A phenylalanine set in a loop, just after two glutamates, is the most distinctive residue of this site on a bacterial MoaF-like domain-containing protein. The binder is an antibody Fv, with VH and VL each numbered sequentially. All structures and binding effects described here are inferred by computation, not observed.

The target sequence: MSNTIEIIGKKFHANFADFAFELSFESETQLTWKALTNEEFGAFETVSITKTEIRPNVYMIYWKEKSGTTVTHLEDFENGIVYTNITDPDNNFTNLKGTLKQL

The starting Fv: VH: EVQLVQSGAEVKKPGASVKVSCKASGYNFETSLLHWVRQAPGQGLEWIGGIVIYFDNTVYRRKFQGRVTMTADTSTSTVYMELSSLRSEDTAVYYCARLDDPWYFDVWGQGTLVTVSS VL: DVQVTQSPSSLSASVGDRVTITCRSSQSLDGDNNNNLLSWYLHKPGKAPQLLIYEASKRASGVPDRFSGSGSGTDFTLTISSLQPEDFATYYCMQFEPNLATFGQGTKVEIK

Predicted complex (target, then binder):
Amino acid sequence: MSNTIEIIGKKFHANFADFAFELSFESETQLTWKALTNEEFGAFETVSITKTEIRPNVYMIYWKEKSGTTVTHLEDFENGIVYTNITDPDNNFTNLKGTLKQL
Amino acid sequence: EVQLVQSGAEVKKPGASVKVSCKASGYNFETSLLHWVRQAPGQGLEWIGGIVIYFDNTVYRRKFQGRVTMTADTSTSTVYMELSSLRSEDTAVYYCARLDDPWYFDVWGQGTLVTVSS
Amino acid sequence: DVQVTQSPSSLSASVGDRVTITCRSSQSLDGDNNNNLLSWYLHKPGKAPQLLIYEASKRASGVPDRFSGSGSGTDFTLTISSLQPEDFATYYCMQFEPNLATFGQGTKVEIK
């Protein structure tokens, strides 16, 4: 039996090896991501998210960015795992598995 | 108590390298961001760059690209900044500082004077 | 590169004076969620810099309420409502942007 993990008001590192982000869950419908790697370091955006519970402490979380980039995460807070699908406006597709660590 | 404690003053010749350390205590070092800022005599503060410790990822101001290297040792909670090909204008006090969210420098080391002289 | 310019470069003042320092960015911080990523620092010779204000207007822990910050976009202001003996120092604003932290050139506040 899993206890509910509180994510609202919390921050996480999402590490995909070549990319890393700080994820701040501002509310049930708002997330701020901040880039921690590469030439994008310090870039951030507050996005409107949809969060769908797949099972206890595991969510599909997705959003659109101002650039037109679309992002879908599968965030498993129970096991500290995240999967991302990112499609940018030029149709570059990125699919990665990473880790999730609460700060 | 959050602290950043830096290594002692250095005197170097032009063309040499210097490596300054910054030891952190009182907080979670591994998930933090440490940056370096210097002040030359009679000048203002100048940002050099920083490291995201957990990911071992660095960002350097363009003018230092190719001369600066920042590394972290999590076993000792220490960040290092190495500046190579030293010039007289690199004479400065070098500070390490923790970059906090949203992006500002909330904790500073005591500073390390590096003097480059012929 | 973004340029950050402080005004004045120096000033002389007496204890009790109201002091205003401005910081101007060559580019607006609005429009990309970088709004109010401006901070202010106090620096005395031989000491580490000290954070005063973050997010343009928020006072750091332990900073007296005589220090206040305001502004947005390209124009930001630090105000000291009643200058105290310990406030004679050099003040820096710092603008953070992706991959770049830029300090203003500093404003030296001296005893008149």

That phenylalanine, target F41, starts out surrounded by VH L33, H35, V52, V59 and L99 and by VL F96. Elsewhere, VH meets the target lysines K11, K34 and K101, while VL covers target A43 and F44. Each candidate is made from, and compared with, the best design so far, called the baseline.

The first candidate, VH Y54E in CDR-H2, is a better predicted binder and becomes the baseline. The tyrosine rests against target H13 and K101, whereas the glutamate hydrogen-bonds to H13 and forms a salt bridge with K101. A carboxylate probably suits this polar, basic patch better than an aromatic ring does.

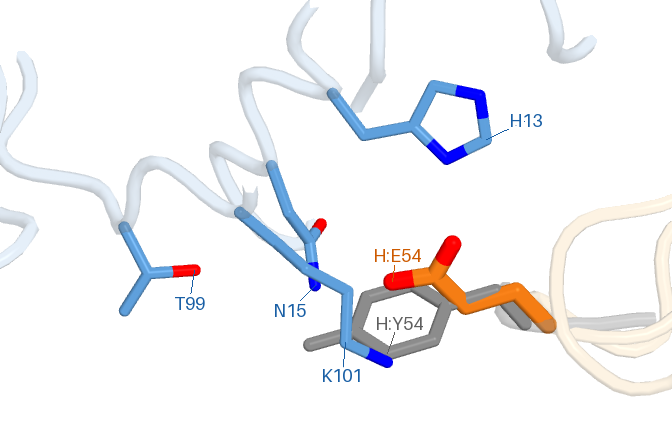
VH Y54E beside target H13, N15 and K101, with the old side chain gray, the new one orange and target residues blue. Only one of the repeated predictions is pictured each time, with dashes for its possible hydrogen bonds; the text follows the consensus of the predictions, so the two can differ.

VL N33Y, in CDR-L1, leaves predicted binding about the same and is not kept. The asparagine only grazes target F44 and T46, while the tyrosine lies against F44 and E45. Closer contact here brings no evident benefit.

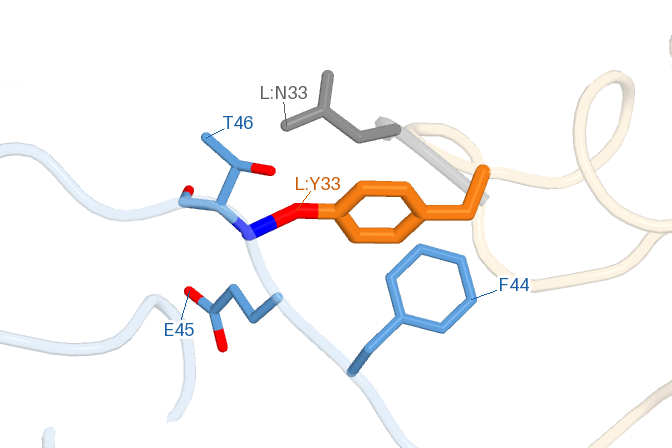
VL N33Y with target F44, E45 and T46.

Combining VH W103E in CDR-H3 with VL N99S in CDR-L3 gives a far poorer predicted binder. In the baseline, the tryptophan lies against target K34 and G42 and hydrogen-bonds to the G42 backbone, while the asparagine bonds to the backbone of target E39. The candidate cannot be placed reliably, so its contacts are unknown. Losing the large ring is a plausible cause, but the two replacements cannot be separated.

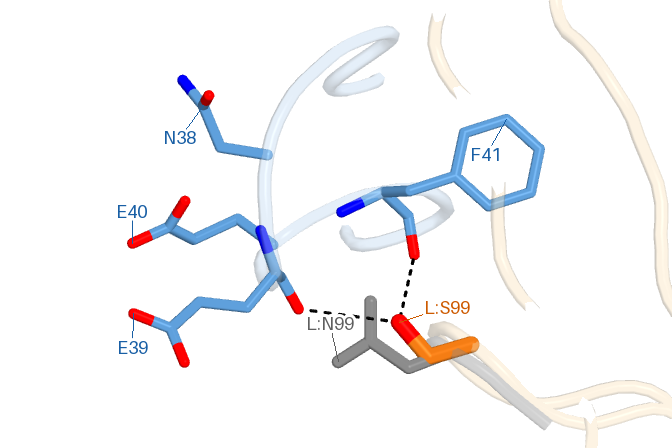
VL N99S with target N38, E39, E40 and F41.

With VL N33L and L37F, both in CDR-L1, the Fv is a poorer predicted binder. The new leucine finds no lasting partner. The phenylalanine meets target F44 as its predecessor does, and VL N35 joins it there. These contacts do not readily explain the decline.

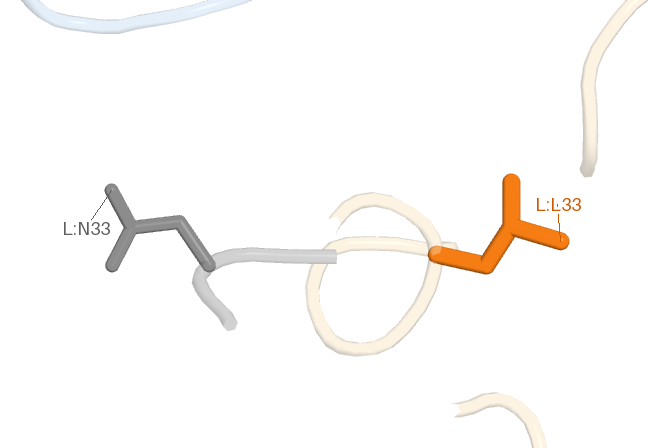
VL N33L, with the old binder superimposed on the new pose and no target residue near enough to draw.

VH D101S, in CDR-H3, is a comparable predicted binder, and the baseline keeps its aspartate. That aspartate forms salt bridges with target K11 and K34 but also sits near the negative charge of target E22. Serine hydrogen-bonds to E22 and K34 and, through the backbone, to K11. Lost attraction may be balanced by these bonds and by relief from repulsion.

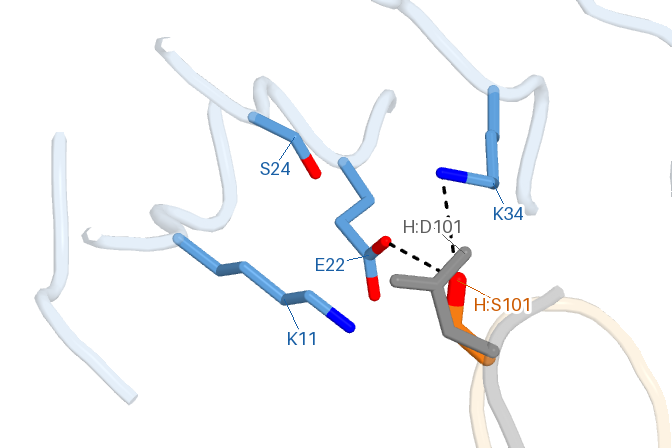
VH D101S among target K11, E22, S24 and K34.

VH N57Q in CDR-H2, together with VL N33L, makes little difference to predicted binding, and neither is retained. The glutamine stays against target T37 but lacks the asparagine's hydrogen bonds to the backbone of target L36 and N38. The leucine this time reaches target F44. Either the effects offset each other or both are small.

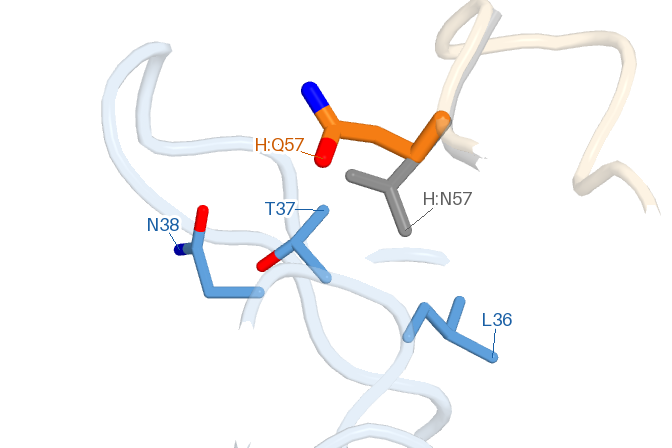
VH N57Q with target L36, T37 and N38.

The reversal VH E54Y, paired with VL N34S in CDR-L1, yields a poorer predicted binder. Tyrosine again leans on target H13 and K101, without the glutamate's hydrogen bond and salt bridge. The serine just brushes target F44, where the baseline's asparagine has no stable contact. The first candidate suggests that losing the glutamate is costly, though the serine may contribute.

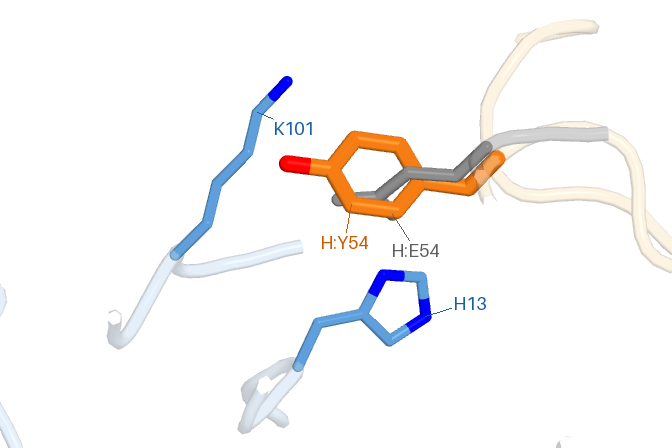
VH E54Y with target H13 and K101.

The candidate carrying VH F55I in CDR-H2 and VL N99K is a poorer predicted binder. The phenylalanine spans target H13, N15, A20, L36 and T37, of which isoleucine reaches only N15 and A20. The lysine exchanges a hydrogen bond to the backbone of target E39 for a salt bridge with its side chain, and VH N57 loses its bond to target N38. Whichever change is responsible, a new salt bridge does not guarantee a net gain.

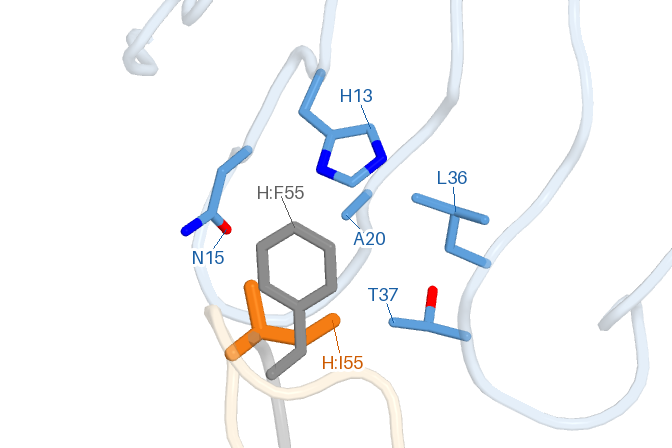
VH F55I with target H13, N15, A20, L36 and T37.

VH N57M and D101Q together make a poorer predicted binder. Methionine touches target T37 but gives up the backbone bonds on either side of it. Glutamine hydrogen-bonds to target E22 and stays against K34, without the salt bridges to K11 and K34. Since serine at VH 101 gives up those bridges at no evident cost, charge loss alone is an unlikely explanation.

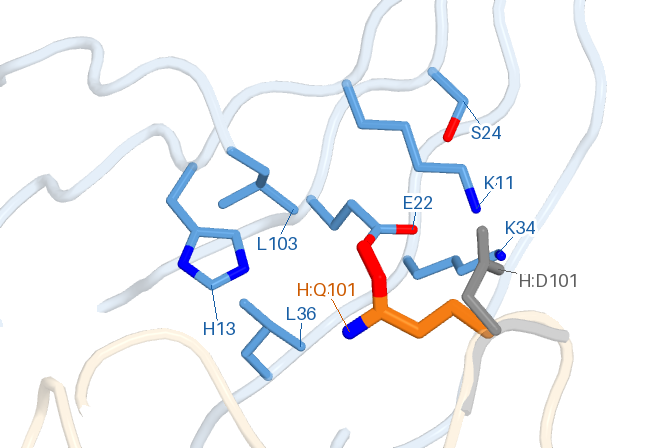
VH D101Q with nearby target residues, including K11, E22 and K34.

Next come VH F55W and D101E, which produce a far poorer predicted binder. No dependable pose emerges, so the fate of the ring's contacts around target A20 and of the salt bridges to target K11 and K34 is unknown. Both replacements preserve chemical class while adding size, which may mean that room is limited at one or both positions.

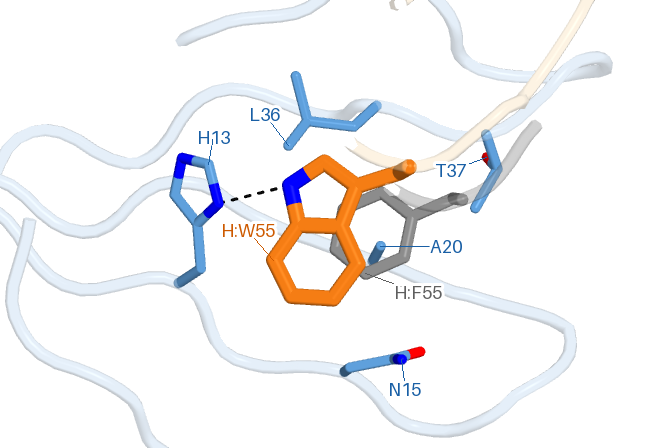
VH F55W with target H13, N15, A20, L36 and T37.

On its own, VH N57K is about as good a predicted binder as the baseline, which stays unchanged. Lysine keeps the contact with target T37 and drops the hydrogen bonds to the L36 and N38 backbone. This single replacement suggests that those bonds are dispensable.

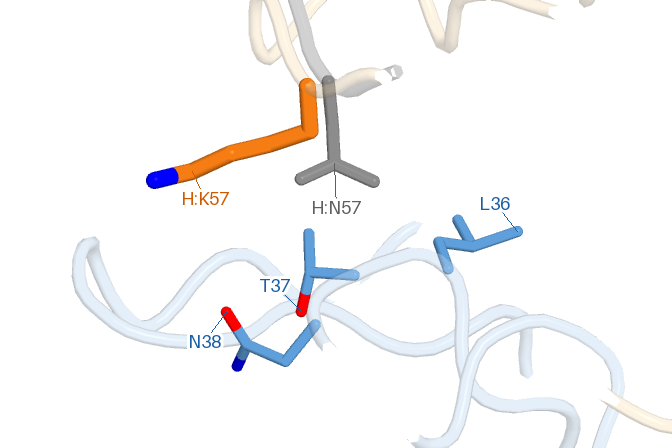
VH N57K with target L36, T37 and N38.

Pairing VH E30Y in CDR-H1 with VH N57E results in a poorer predicted binder. VH E30 forms a salt bridge with target K101 in the starting design but has no steady partner in the baseline, and tyrosine only skims that lysine. At VH 57, glutamate keeps target T37 and the bond to N38 but not the bond to L36, and VH V52 also loses touch with L36. An acid may be unwelcome near target E39 and E40, although this pair cannot establish that.

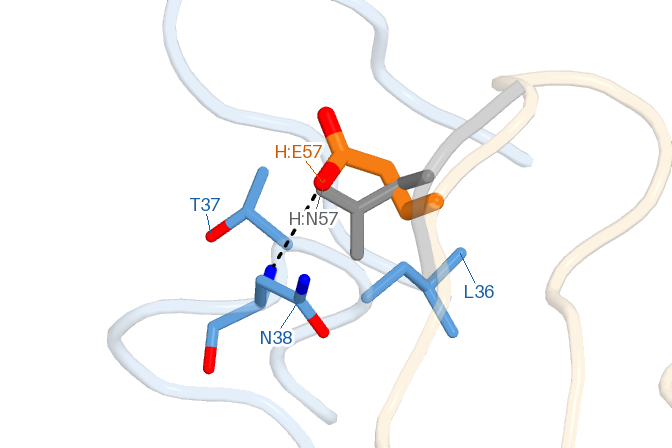
VH N57E with target L36, T37 and N38.

VL N34S combined with VL P98F, in CDR-L3, is a poorer predicted binder. The serine again makes only glancing contact with target F44. Proline fits against target G42 and A43, whereas the larger phenylalanine touches only A43. Proline's compact, rigid ring may suit this stretch, but both candidates containing N34S fare worse, so the serine remains suspect too.

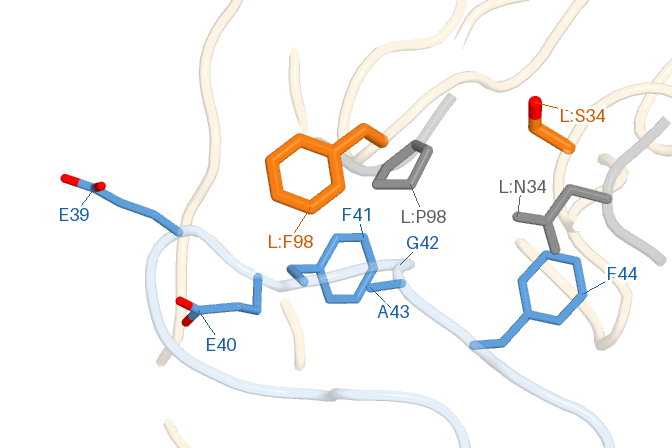
VL P98F and N34S along the target segment from E39 to F44.

With VL D32E in CDR-L1 and VL F96E in CDR-L3, the Fv becomes a far poorer predicted binder. In the baseline, the aspartate forms a salt bridge with target K66 and the phenylalanine lies against target G42. The candidate's placement is too uncertain to assign contacts. Putting a charge among the largely nonpolar residues around target F41 could be costly, though neither replacement is tested alone.

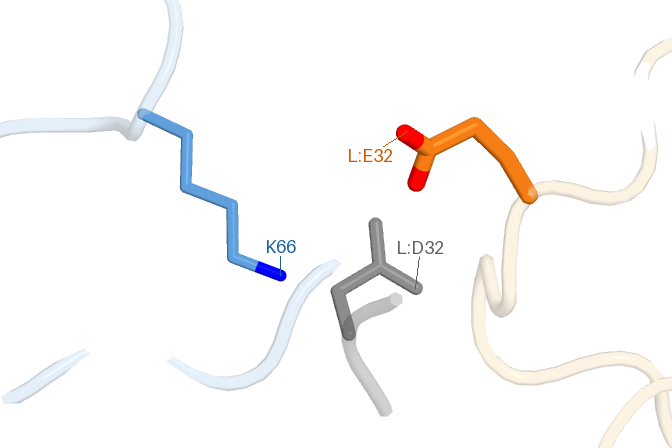
VL D32E near target K66, with the candidate superimposed on the earlier design's pose.

VH F55V alone is a similar predicted binder and is not adopted. Valine retains target N15 and T37 while letting go of H13, A20 and L36. The aromatic ring therefore seems unnecessary, which cautions against blaming the earlier F55I and N99K result simply on a smaller side chain.

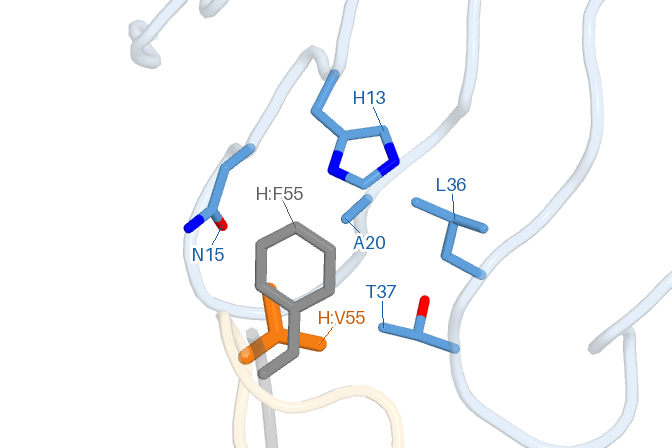
VH F55V with target H13, N15, A20, L36 and T37.

VH V59Y in CDR-H2 and VH W103H give a far poorer predicted binder. The baseline's valine borders target F41, and its tryptophan covers target K34 and G42. The candidate has no trustworthy pose to compare with these. Tyrosine might crowd F41, histidine might be too small and polar to stand in for tryptophan, or both.

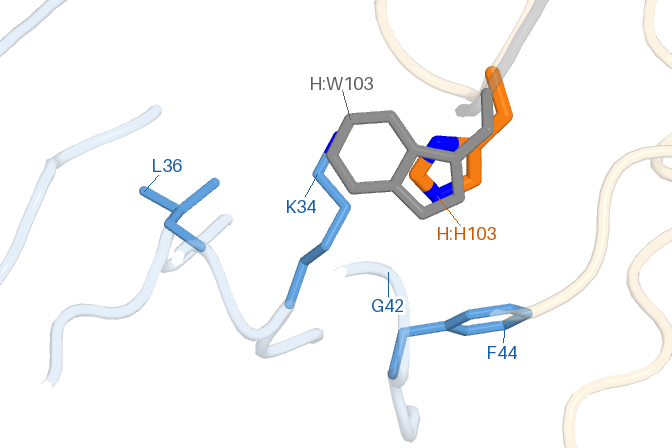
VH W103H with target K34, L36, G42 and F44.

VH N57S with VL G31D, in CDR-L1, is a better predicted binder, and both replacements enter the baseline. Serine remains against target T37 without the asparagine's backbone bonds. The aspartate comes just within reach of target K66, where glycine has no regular contact. Attraction to that lysine may help, but such thin contacts do not clearly explain the gain or show which replacement earns it.

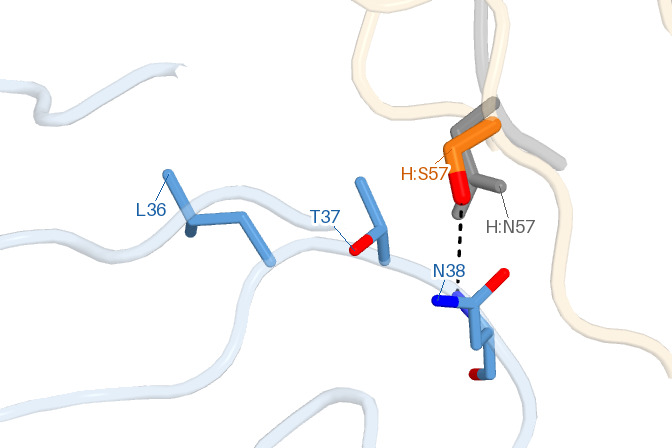
VH N57S with target L36, T37 and N38.

Adding VH P102L in CDR-H3 and VL L37V makes a better predicted binder, and both are carried forward. Their own contacts hardly change: VH 102 still grazes target K34, and VL 37 still meets target F44. Nearby, VH W103 gains contact with target F41, while VH D101 touches target E22 and trades its packing against K34 for a backbone hydrogen bond. The pair may act indirectly, by letting CDR-H3 settle differently.

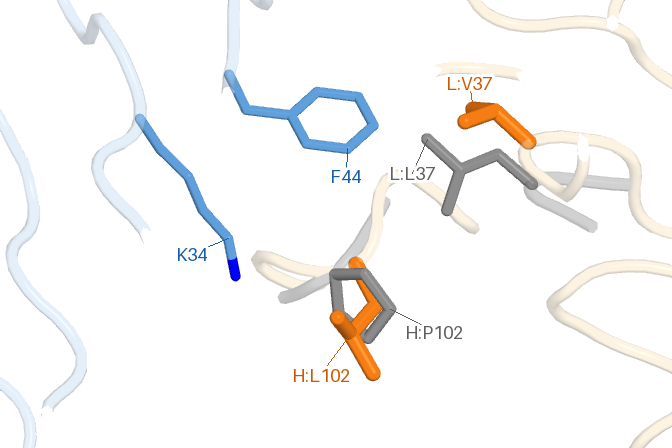
VL L37V and VH P102L with target K34 and F44.

This candidate is the best overall and a far better predicted binder than the starting design, with a confidently modelled interface. It carries VH Y54E, N57S and P102L, and VL G31D and L37V.

Its sequence: VH: EVQLVQSGAEVKKPGASVKVSCKASGYNFETSLLHWVRQAPGQGLEWIGGIVIEFDSTVYRRKFQGRVTMTADTSTSTVYMELSSLRSEDTAVYYCARLDDLWYFDVWGQGTLVTVSS VL: DVQVTQSPSSLSASVGDRVTITCRSSQSLDDDNNNNVLSWYLHKPGKAPQLLIYEASKRASGVPDRFSGSGSGTDFTLTISSLQPEDFATYYCMQFEPNLATFGQGTKVEIK

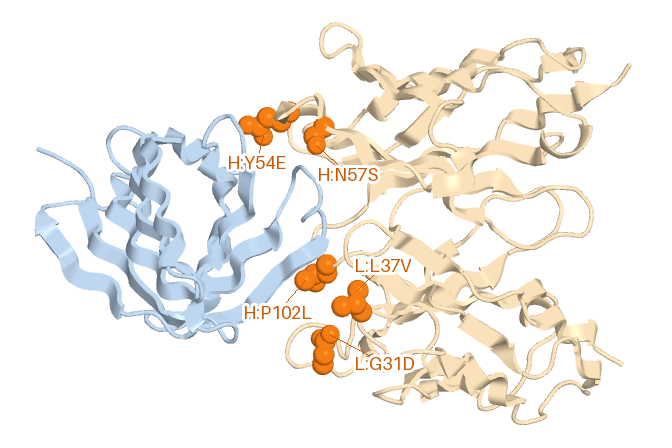
The whole final complex, with the target pale blue, the binder pale orange and the side chains that differ from the start shown as orange spheres.

For this target, the predictions favor a largely nonpolar pocket around F41, built from VH L33, H35, V52, V59, L99 and W103 and VL F96. Beside it, VL P98 follows target G42 and A43, VL N99 hydrogen-bonds to the backbone of target E39 and F41, and an aliphatic residue at VL 37 meets target F44.

Around that core, they favor acids facing the target's lysines. The clearest case is glutamate at VH 54, against target H13 and K101, the only gain traced to a single replacement. VL D32 pairs with target K66, with VL D31 close by. VH D101 bridges target K11 and K34, although serine does about as well in that patch of mixed charge. There is also latitude at VH 55, which accepts valine, at VH 57, which accepts serine or lysine, and at VL 33, which accepts tyrosine.

The warnings all come from paired replacements, so they are less certain for any one position. The predictions most strongly disfavor combinations that put charged or smaller polar residues in place of VH W103 or VL F96, add bulk at VH 59, or enlarge VH 55 and 101 together. Pairs that bring phenylalanine to VL 37 or 98 also fare worse. The favored binder keeps the aromatic residues around target F41 and G42 and complements the charges at the rim.